The target was a bacterial PilZ domain-containing protein.

Target sequence: MKKEKNSERRKAPRVLVKVNVQLWEDYKLEKKAKGYIKDICLEGMCVVTNIRFSLGTDLIFCLNLPEDLKINIYGKIIWEREDEEVFLYGVNFTELDFREKPKLYRFILVTILMNEKK

Starting minibinder: DEEKLEKIREMIKVLRELLEFIKKNVRKEGLNPKQYFRQISARFVDLVIAINHEIEKAEGLDEEEIAKFKAELKKLIEEFLEFEAEFLEELKQ

Backbone model:
């Protein structure tokens, strides 16, 4: 019997990060914003930026990873919080290409490896 | 308190078992090995994230035991990454 904690819709575990991200409109390849992500998991992330977007907006998120690696993730803004001069957006991943998945997995694993030598 | 530490021990045990399962099964005949690896790797990564989170929540309890958990988690992550590199190189052939 599985407990509701394992289906944790409201508090899925996340890895704290600080990685630069560029937000792009899908097929126009026009950069719409810069920001950074403050946490991430396999299904979503929290993005901080100074540009307003509407709930439900679909964007391409280009994460700039170490060693000149970049991941393009399609995502939808599902919640927002305004904090003075910045916006925090909850992003749900809608599409992550099969070739991009190992980059995300590696980033998360390496981030955890480097988090602490103690 | 001790319950939190025991939970982490059990999760690490499960992570080790999952890693061994992946190593044993990723090359099964009749499967798309690369896609299968990606699917099952997500389970490994999710569990790593969860263990890392539980360790963070238990910071300040038994510092020596927490250090041991962190070391074991790092070792498992390193083993997975080493296996992944070997497996992906194998697929290029």
């Amino acid at each position: 019997m599985k407990k509701e904690k394992n289906s944790e819709r409201r508090k899925a575990p996340r890895v704290l990060v600080k990685v630069n991200v560029q937000l792009w409109e899908d097929y126009k390849l026009e950069k719409k914003a810069k920001g950074y992500i403050k946490d991430i998991c396999l299904e979503g992330m929290c993005v901080v930026t100074n540009i307003r977007f509407s709930l439900g907006t679909d964007l391409i998120f280009c994460l700039n990873l170490p060693e000149d690696l970049k991941i393009n993730i399609y995502g939808k803004i599902i919640w927002e919080r305004e904090d003075e001069e910045v916006f925090l957006y909850g992003v749900n991943f809608t599409e992550l290409d099969f070739r991009e998945k190992p980059k995300l997995y590696r980033f998360i694993l390496v981030t955890i490896l480097m988090n602490e030598k103690k | 308190d001790e319950e939190k530490l025991e939970k982490i021990r059990e999760m690490i045990k499960v992570l080790r078992e999952l890693l061994e399962f992946i190593k044993k099964n990723v090359r099964k005949e009749g499967l798309n090995p690369k896609q299968y690896f990606r699917q099952i790797s997500a389970r490994f990564v999710d569990l790593v994230i969860a263990i890392n989170h539980e360790i963070e929540k238990a910071e300040g309890l038994d510092e020596e035991e927490i250090a041991k958990f962190k070391a074991e988690l790092k070792k498992l992550i390193e083993e997975f990454l080493e296996f992944e590199a070997e497996f992906l190189e194998e697929l290029k052939q």

All structures and binding effects described here, however plausible, were computed rather than measured.

The first candidate made the change E78D in the binder's third helix, where the glutamate lay against target L113. It scored far below the starting design, and the model could not place it reliably. Aspartate is shorter and less suited to a helix, so it may have supported that contact poorly.

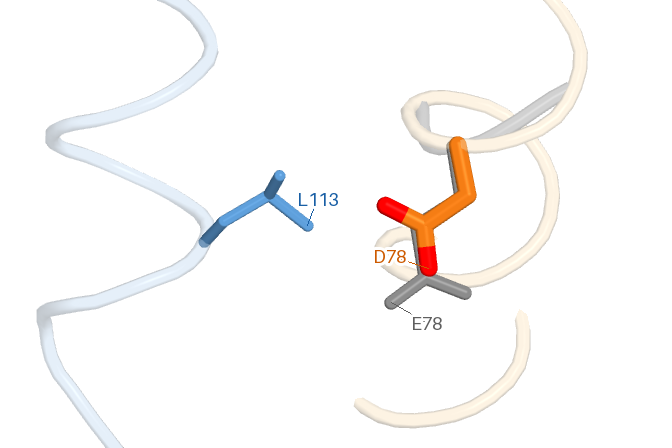
E78D beside target L113, laid onto the earlier pose, with the old side chain gray, the new one orange and target residues blue. These views use one predicted model apiece and draw its polar contacts as dashes; the text follows the consensus of the predictions, so the two can differ.

A42G removed a methyl group that touched target Y105 from the binder's second helix. The modelled interface improved, and this became the working design. The glycine only grazed target L42 and Y105, but binder F37 gained target P102 and Y105, and binder V48 reached target I112, while binder R38 lost target F98 and P102. The extra room may have let the helix settle differently.

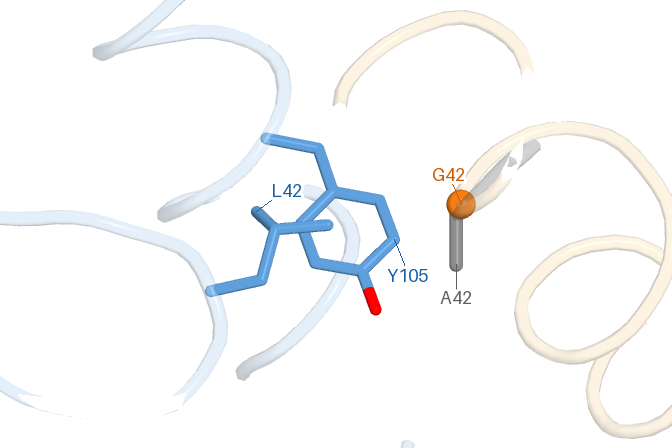
A42G with target L42 and Y105.

L81T replaced a third-helix leucine that rested on target L109. It was predicted to be strongly deleterious, and no dependable binding arrangement emerged. Threonine, being smaller, polar and branched near the backbone, probably suited neither the helix nor this hydrophobic surface.

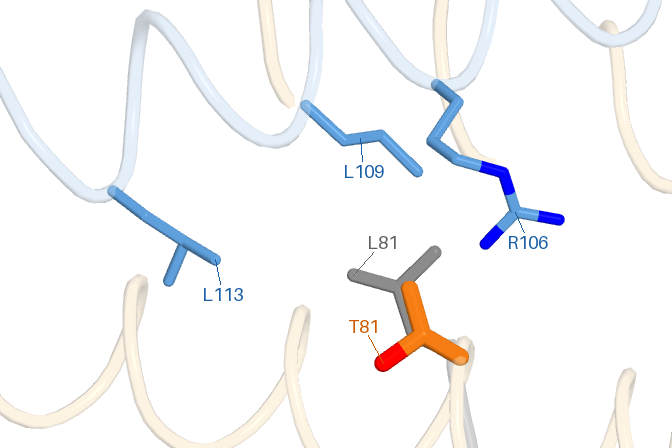
L81T on the earlier pose, with target R106, L109 and L113.

The next candidate combined F37P, V45I, N52Q and E56A along the second helix. Binder F37 had touched target P102 and Y105, V45 had met target L42, Y105 and L109, N52 had contacted target I112, and E56 had skimmed target L16. By the model, it was far less likely to bind, and its placement was uncertain. A helix-breaking proline was an obvious suspect, though no change was isolated.

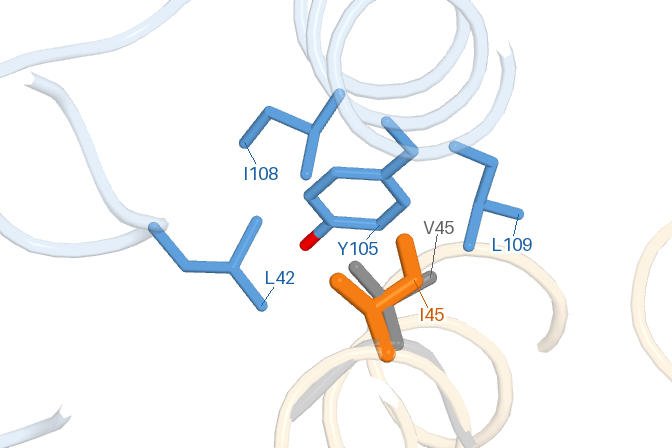
V45I with target L42, Y105, I108 and L109.

K74N shortened a third-helix residue lying against target L113. The change was predicted to be neutral and was not kept. Asparagine retained L113 and hydrogen-bonded to target E116. Binder R38 regained target F98 and P102 and formed a backbone hydrogen bond to target Y105, while binder F37 and V48 lost their recently gained contacts. These exchanges apparently balanced out.

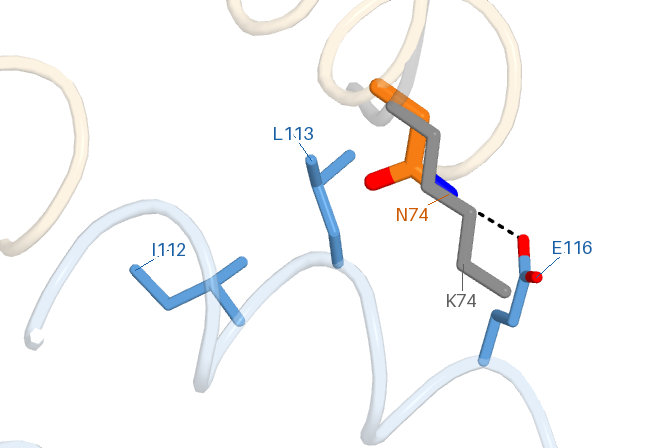
K74N with target I112, L113 and E116.

N52Q, now on its own, lengthened the binder amide beside target I112. The modelled interface deteriorated sharply. Glutamine still touched I112, so the contacts did not explain the drop, but this change could have contributed to the earlier combination's poor result.

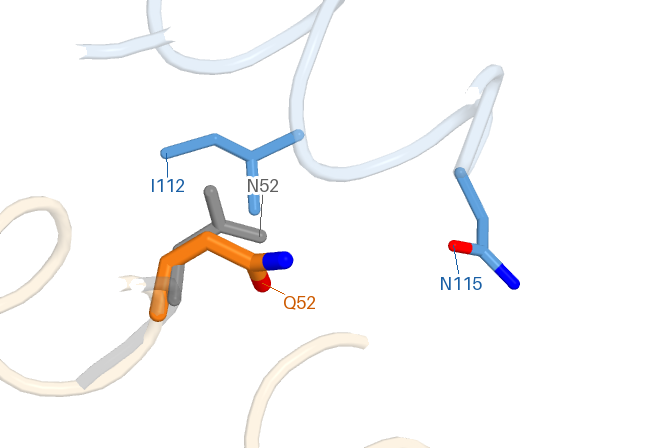
N52Q with target I112 and N115.

R38Y replaced a second-helix arginine that had no stable target contact in the working design. The candidate scored above that design and took its place. Tyrosine lay against target F98, P102 and Y105, with a backbone hydrogen bond to Y105. Its ring probably suited this aromatic and proline surface better than a flexible, charged chain, enough to outweigh binder F37 losing target P102 and Y105 and binder V48 losing target I112.

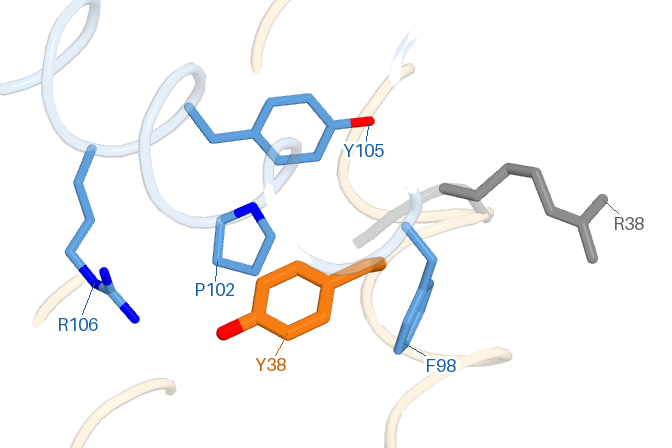
R38Y with target F98, P102, Y105 and R106, the old binder laid onto the new pose.

E29Q removed a charge from a binder loop position with no lasting target contact. It scored level with the working design and was set aside. Glutamine also stayed clear of the target, which probably explained the indifference.

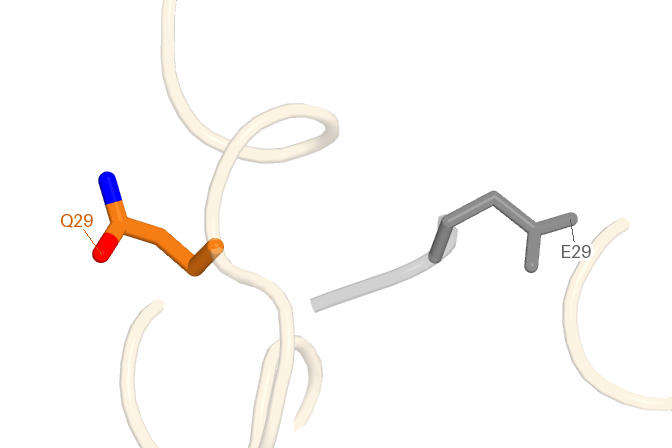
E29Q, the old binder laid onto the new pose, with no target residue close enough to draw.

D46S, V48I, L73N and L81N came together. In the second helix, D46 had touched target L42 near the like charge of target E43, and V48 had met target L109. In the third, L73 had brushed target I112, and L81 target R106, L109 and L113. The set was predicted to be highly deleterious, leaving no trustworthy pose. Turning both leucines into asparagines may have destabilized the third helix, although the effects could not be separated.

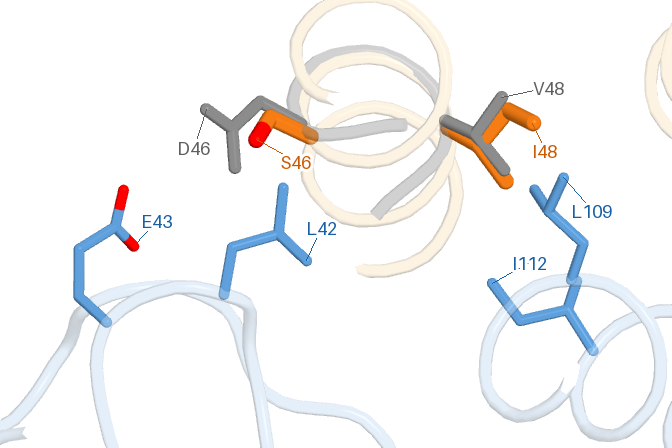
D46S and V48I on the earlier pose, with target L42, E43, L109 and I112.

Another candidate joined E29Q to Q35M, E78M and F80Y. Binder E29 was away from the target, Q35 grazed target F98, E78 touched target L113 and F80 touched target L109. The modelled interface improved, and all four changes entered the working design. M35 now rested on F98, M78 and Y80 kept their predecessors' partners, and binder V45 gained target I108. Methionine plausibly suited these nonpolar neighbours better than glutamine or glutamate. Since E29Q had been neutral alone, the benefit probably lay among the other three.

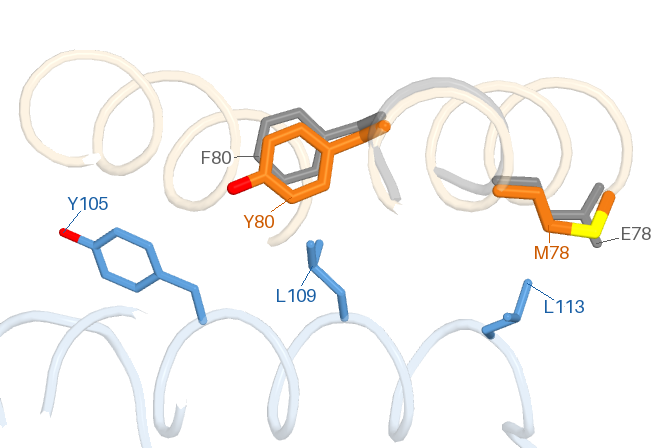
F80Y and E78M with target Y105, L109 and L113.

V48R, K70E, L73A and M78A followed. Binder V48 and M78 had contacted target L109 and L113, respectively, while K70 had skimmed target K117 and L73 target I112. This candidate scored far below the working design. R48 touched L109 and I112 and formed a salt bridge with target E116, which E70 also grazed, but neither alanine held a contact. Lost hydrophobic coverage, or a charge placed on nonpolar surface, may have outweighed the salt bridge.

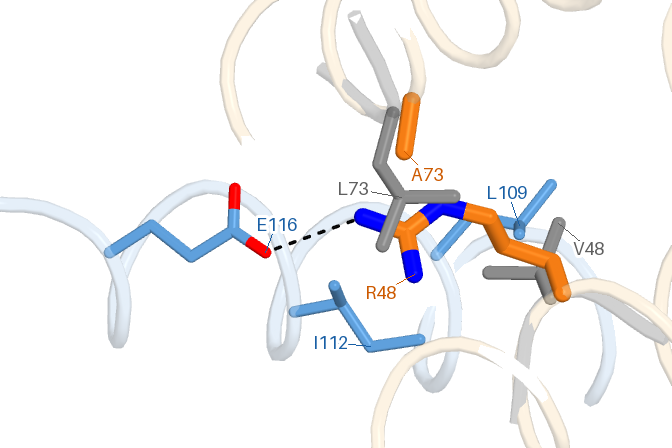
V48R and L73A with target L109, I112 and E116.

H53Y exchanged the second-helix ring that sat against the target's loop residue P13. By the model, the candidate was about as likely to bind, and histidine stayed. Tyrosine made the same contact, suggesting that either ring could cover the proline.

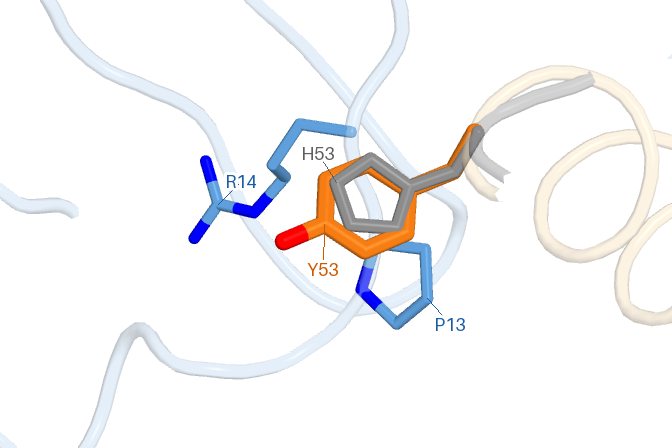
H53Y with target P13 and R14.

A50L enlarged a nearby binder residue that only just reached target P13. Its predicted effect was neutral, so it was not adopted. Leucine made fuller contact with P13, but extra coverage there seemed to add little.

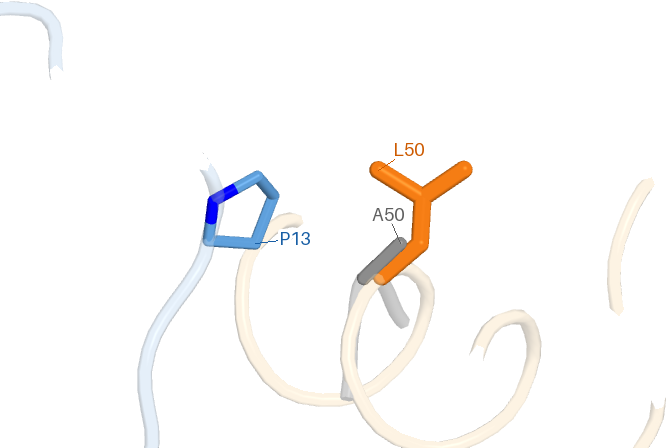
A50L with target P13.

K74H revisited the binder lysine beside target L113. The modelled interface was essentially as good as before, and lysine was retained. Histidine touched both L113 and target E116. Together with K74N, this suggested a tolerant position that did not need a positive charge.

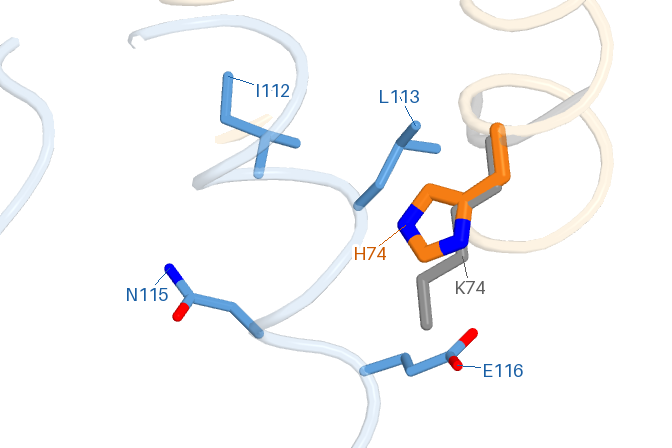
K74H with target I112, L113, N115 and E116.

S41R put a long, charged side chain in place of a second-helix serine that touched target Y105. The result scored below the working design. Arginine reached target P102 and Y105, and binder I49 gained target L42, but binder Y38 lost P102 and Y105 and binder M35 lost target F98. The arginine probably crowded the tyrosine off its patch.

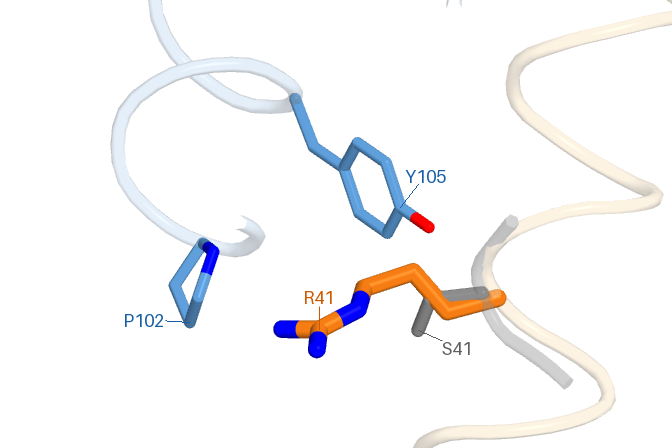
S41R with target P102 and Y105.

M35F, D46S, V48A and E59Q all fell in the second helix. Binder M35 had touched target F98, D46 target L42 near E43, and V48 target L109, while E59 had no regular partner. The combination was predicted to be neutral and was not carried forward. F35 kept F98, S46 and A48 made only slight contacts, and Q59 made none. Binder L73 gained target I112, and binder K74 formed a salt bridge with target E116, while binder K70 approached the like charge of target K118. Any relief from removing the acid near E43 may have been offset by thinner packing.

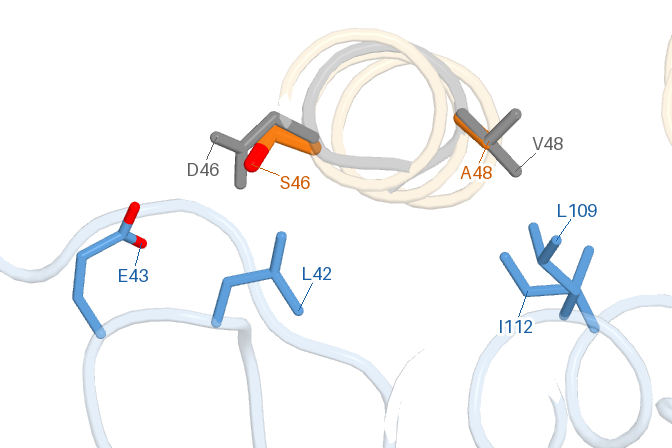
D46S and V48A with target L42, E43, L109 and I112.

K34V, Y38L, D46H and L81E were tried as a group. Binder K34 had touched target F98, and Y38 had covered target F98, P102 and Y105 while hydrogen-bonding to target R106. Binder D46 had met target L42, and L81 had brushed target R106, L109, V110 and L113. The modelled interface deteriorated greatly. V34 lost F98, L38 kept only F98 and P102, and H46 stayed on L42. E81 formed a salt bridge with R106, but binder E84 lost that arginine and binder V45 lost target I108. The new charge pair apparently could not replace the lost packing.

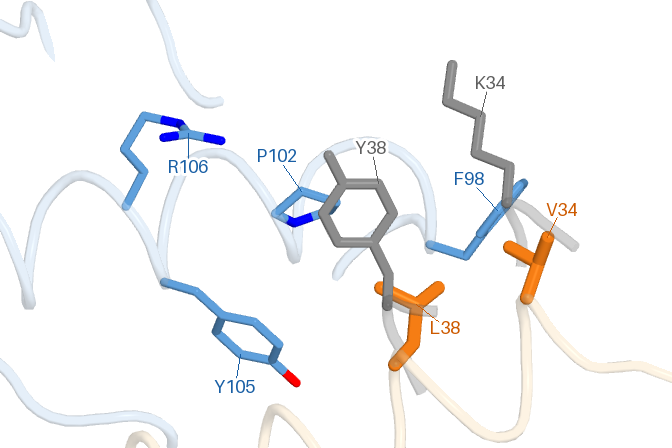
Y38L and K34V with target F98, P102, Y105 and R106.

S41E, A50E, K74M and L81F spanned both contacting helices. Binder S41 had touched target Y105 and K74 target L113, while A50 had grazed target P13 and L81 the target surface around L109. By the model, binding became much less likely, and the binder sat differently. E41 formed a salt bridge with target K101, and E50 skimmed target R10. M74 met target V110, L113 and M114, and F81 met target P102, Y105, R106 and L109. Larger residues at binder 41 or 81 may have forced a poorer arrangement.

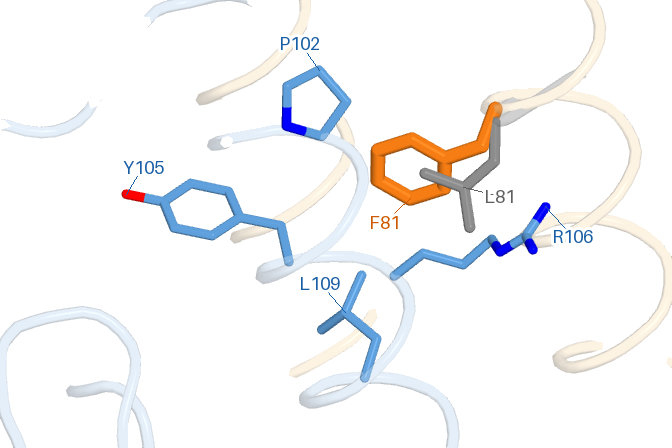
L81F with target P102, Y105, R106 and L109, the old binder laid onto the new pose.

Y38Q, V45I, I49P and L61E also came together. Binder Y38 had covered the target's F98, P102 and Y105 patch, and V45 had touched target L42, Y105, I108 and L109. Binder I49 had nestled among target P13, R14, V15, C41 and I108, while L61 had no steady partner. The candidate scored far below the working design and could not be positioned with confidence. Losing the tyrosine ring and putting proline at a central helical contact were both plausible causes.

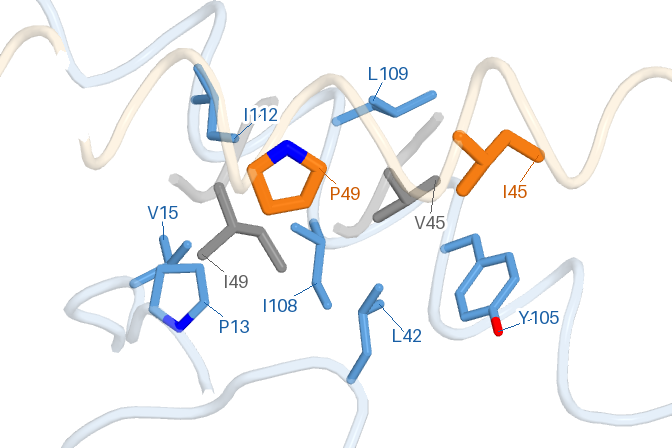
I49P and V45I on the earlier pose, with target P13, V15, L42, Y105, I108, L109 and I112.

The best design overall carried E29Q, Q35M, R38Y, A42G, E78M and F80Y. It scored far above the starting design, with a confidently predicted interface.

Final sequence: DEEKLEKIREMIKVLRELLEFIKKNVRKQGLNPKMYFYQISGRFVDLVIAINHEIEKAEGLDEEEIAKFKAELKKLIMEYLEFEAEFLEELKQ

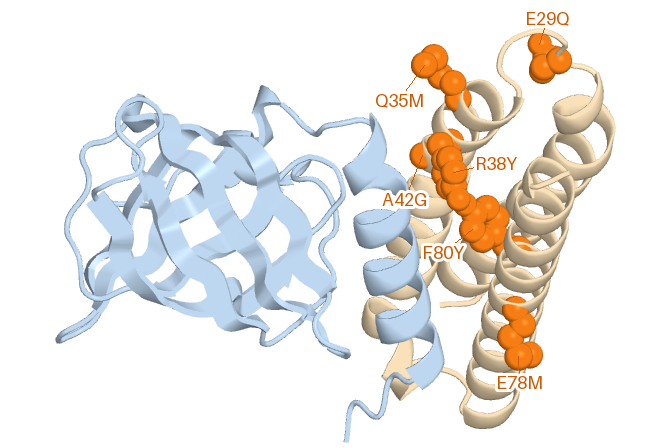
The final complex, with the target pale blue, the binder pale orange and side chains that differ from the start shown as orange spheres.

For this target, the predictions favored largely hydrophobic coverage of the helical surface from F98 to L113 and its neighbouring loops. The clearest preferences were binder tyrosine at 38, over target F98, P102 and Y105, and glycine at 42, with a small residue at 41. Aliphatic binder V45 and I49 bridged the target's helix and loops, while V48, I77 and Y80 covered target L109, though these roles were not tested singly. Methionines at binder 35 and 78, facing target F98 and L113, were favored as part of a group, and binder E84 paired with target R106. The predictions supported keeping binder N52 and L81, whereas positions 29, 50, 53 and 74 tolerated the single changes tried. They argued against aspartate at binder 78, bulk at 41, prolines in the contacting helix, and trading hydrophobic contacts for salt bridges.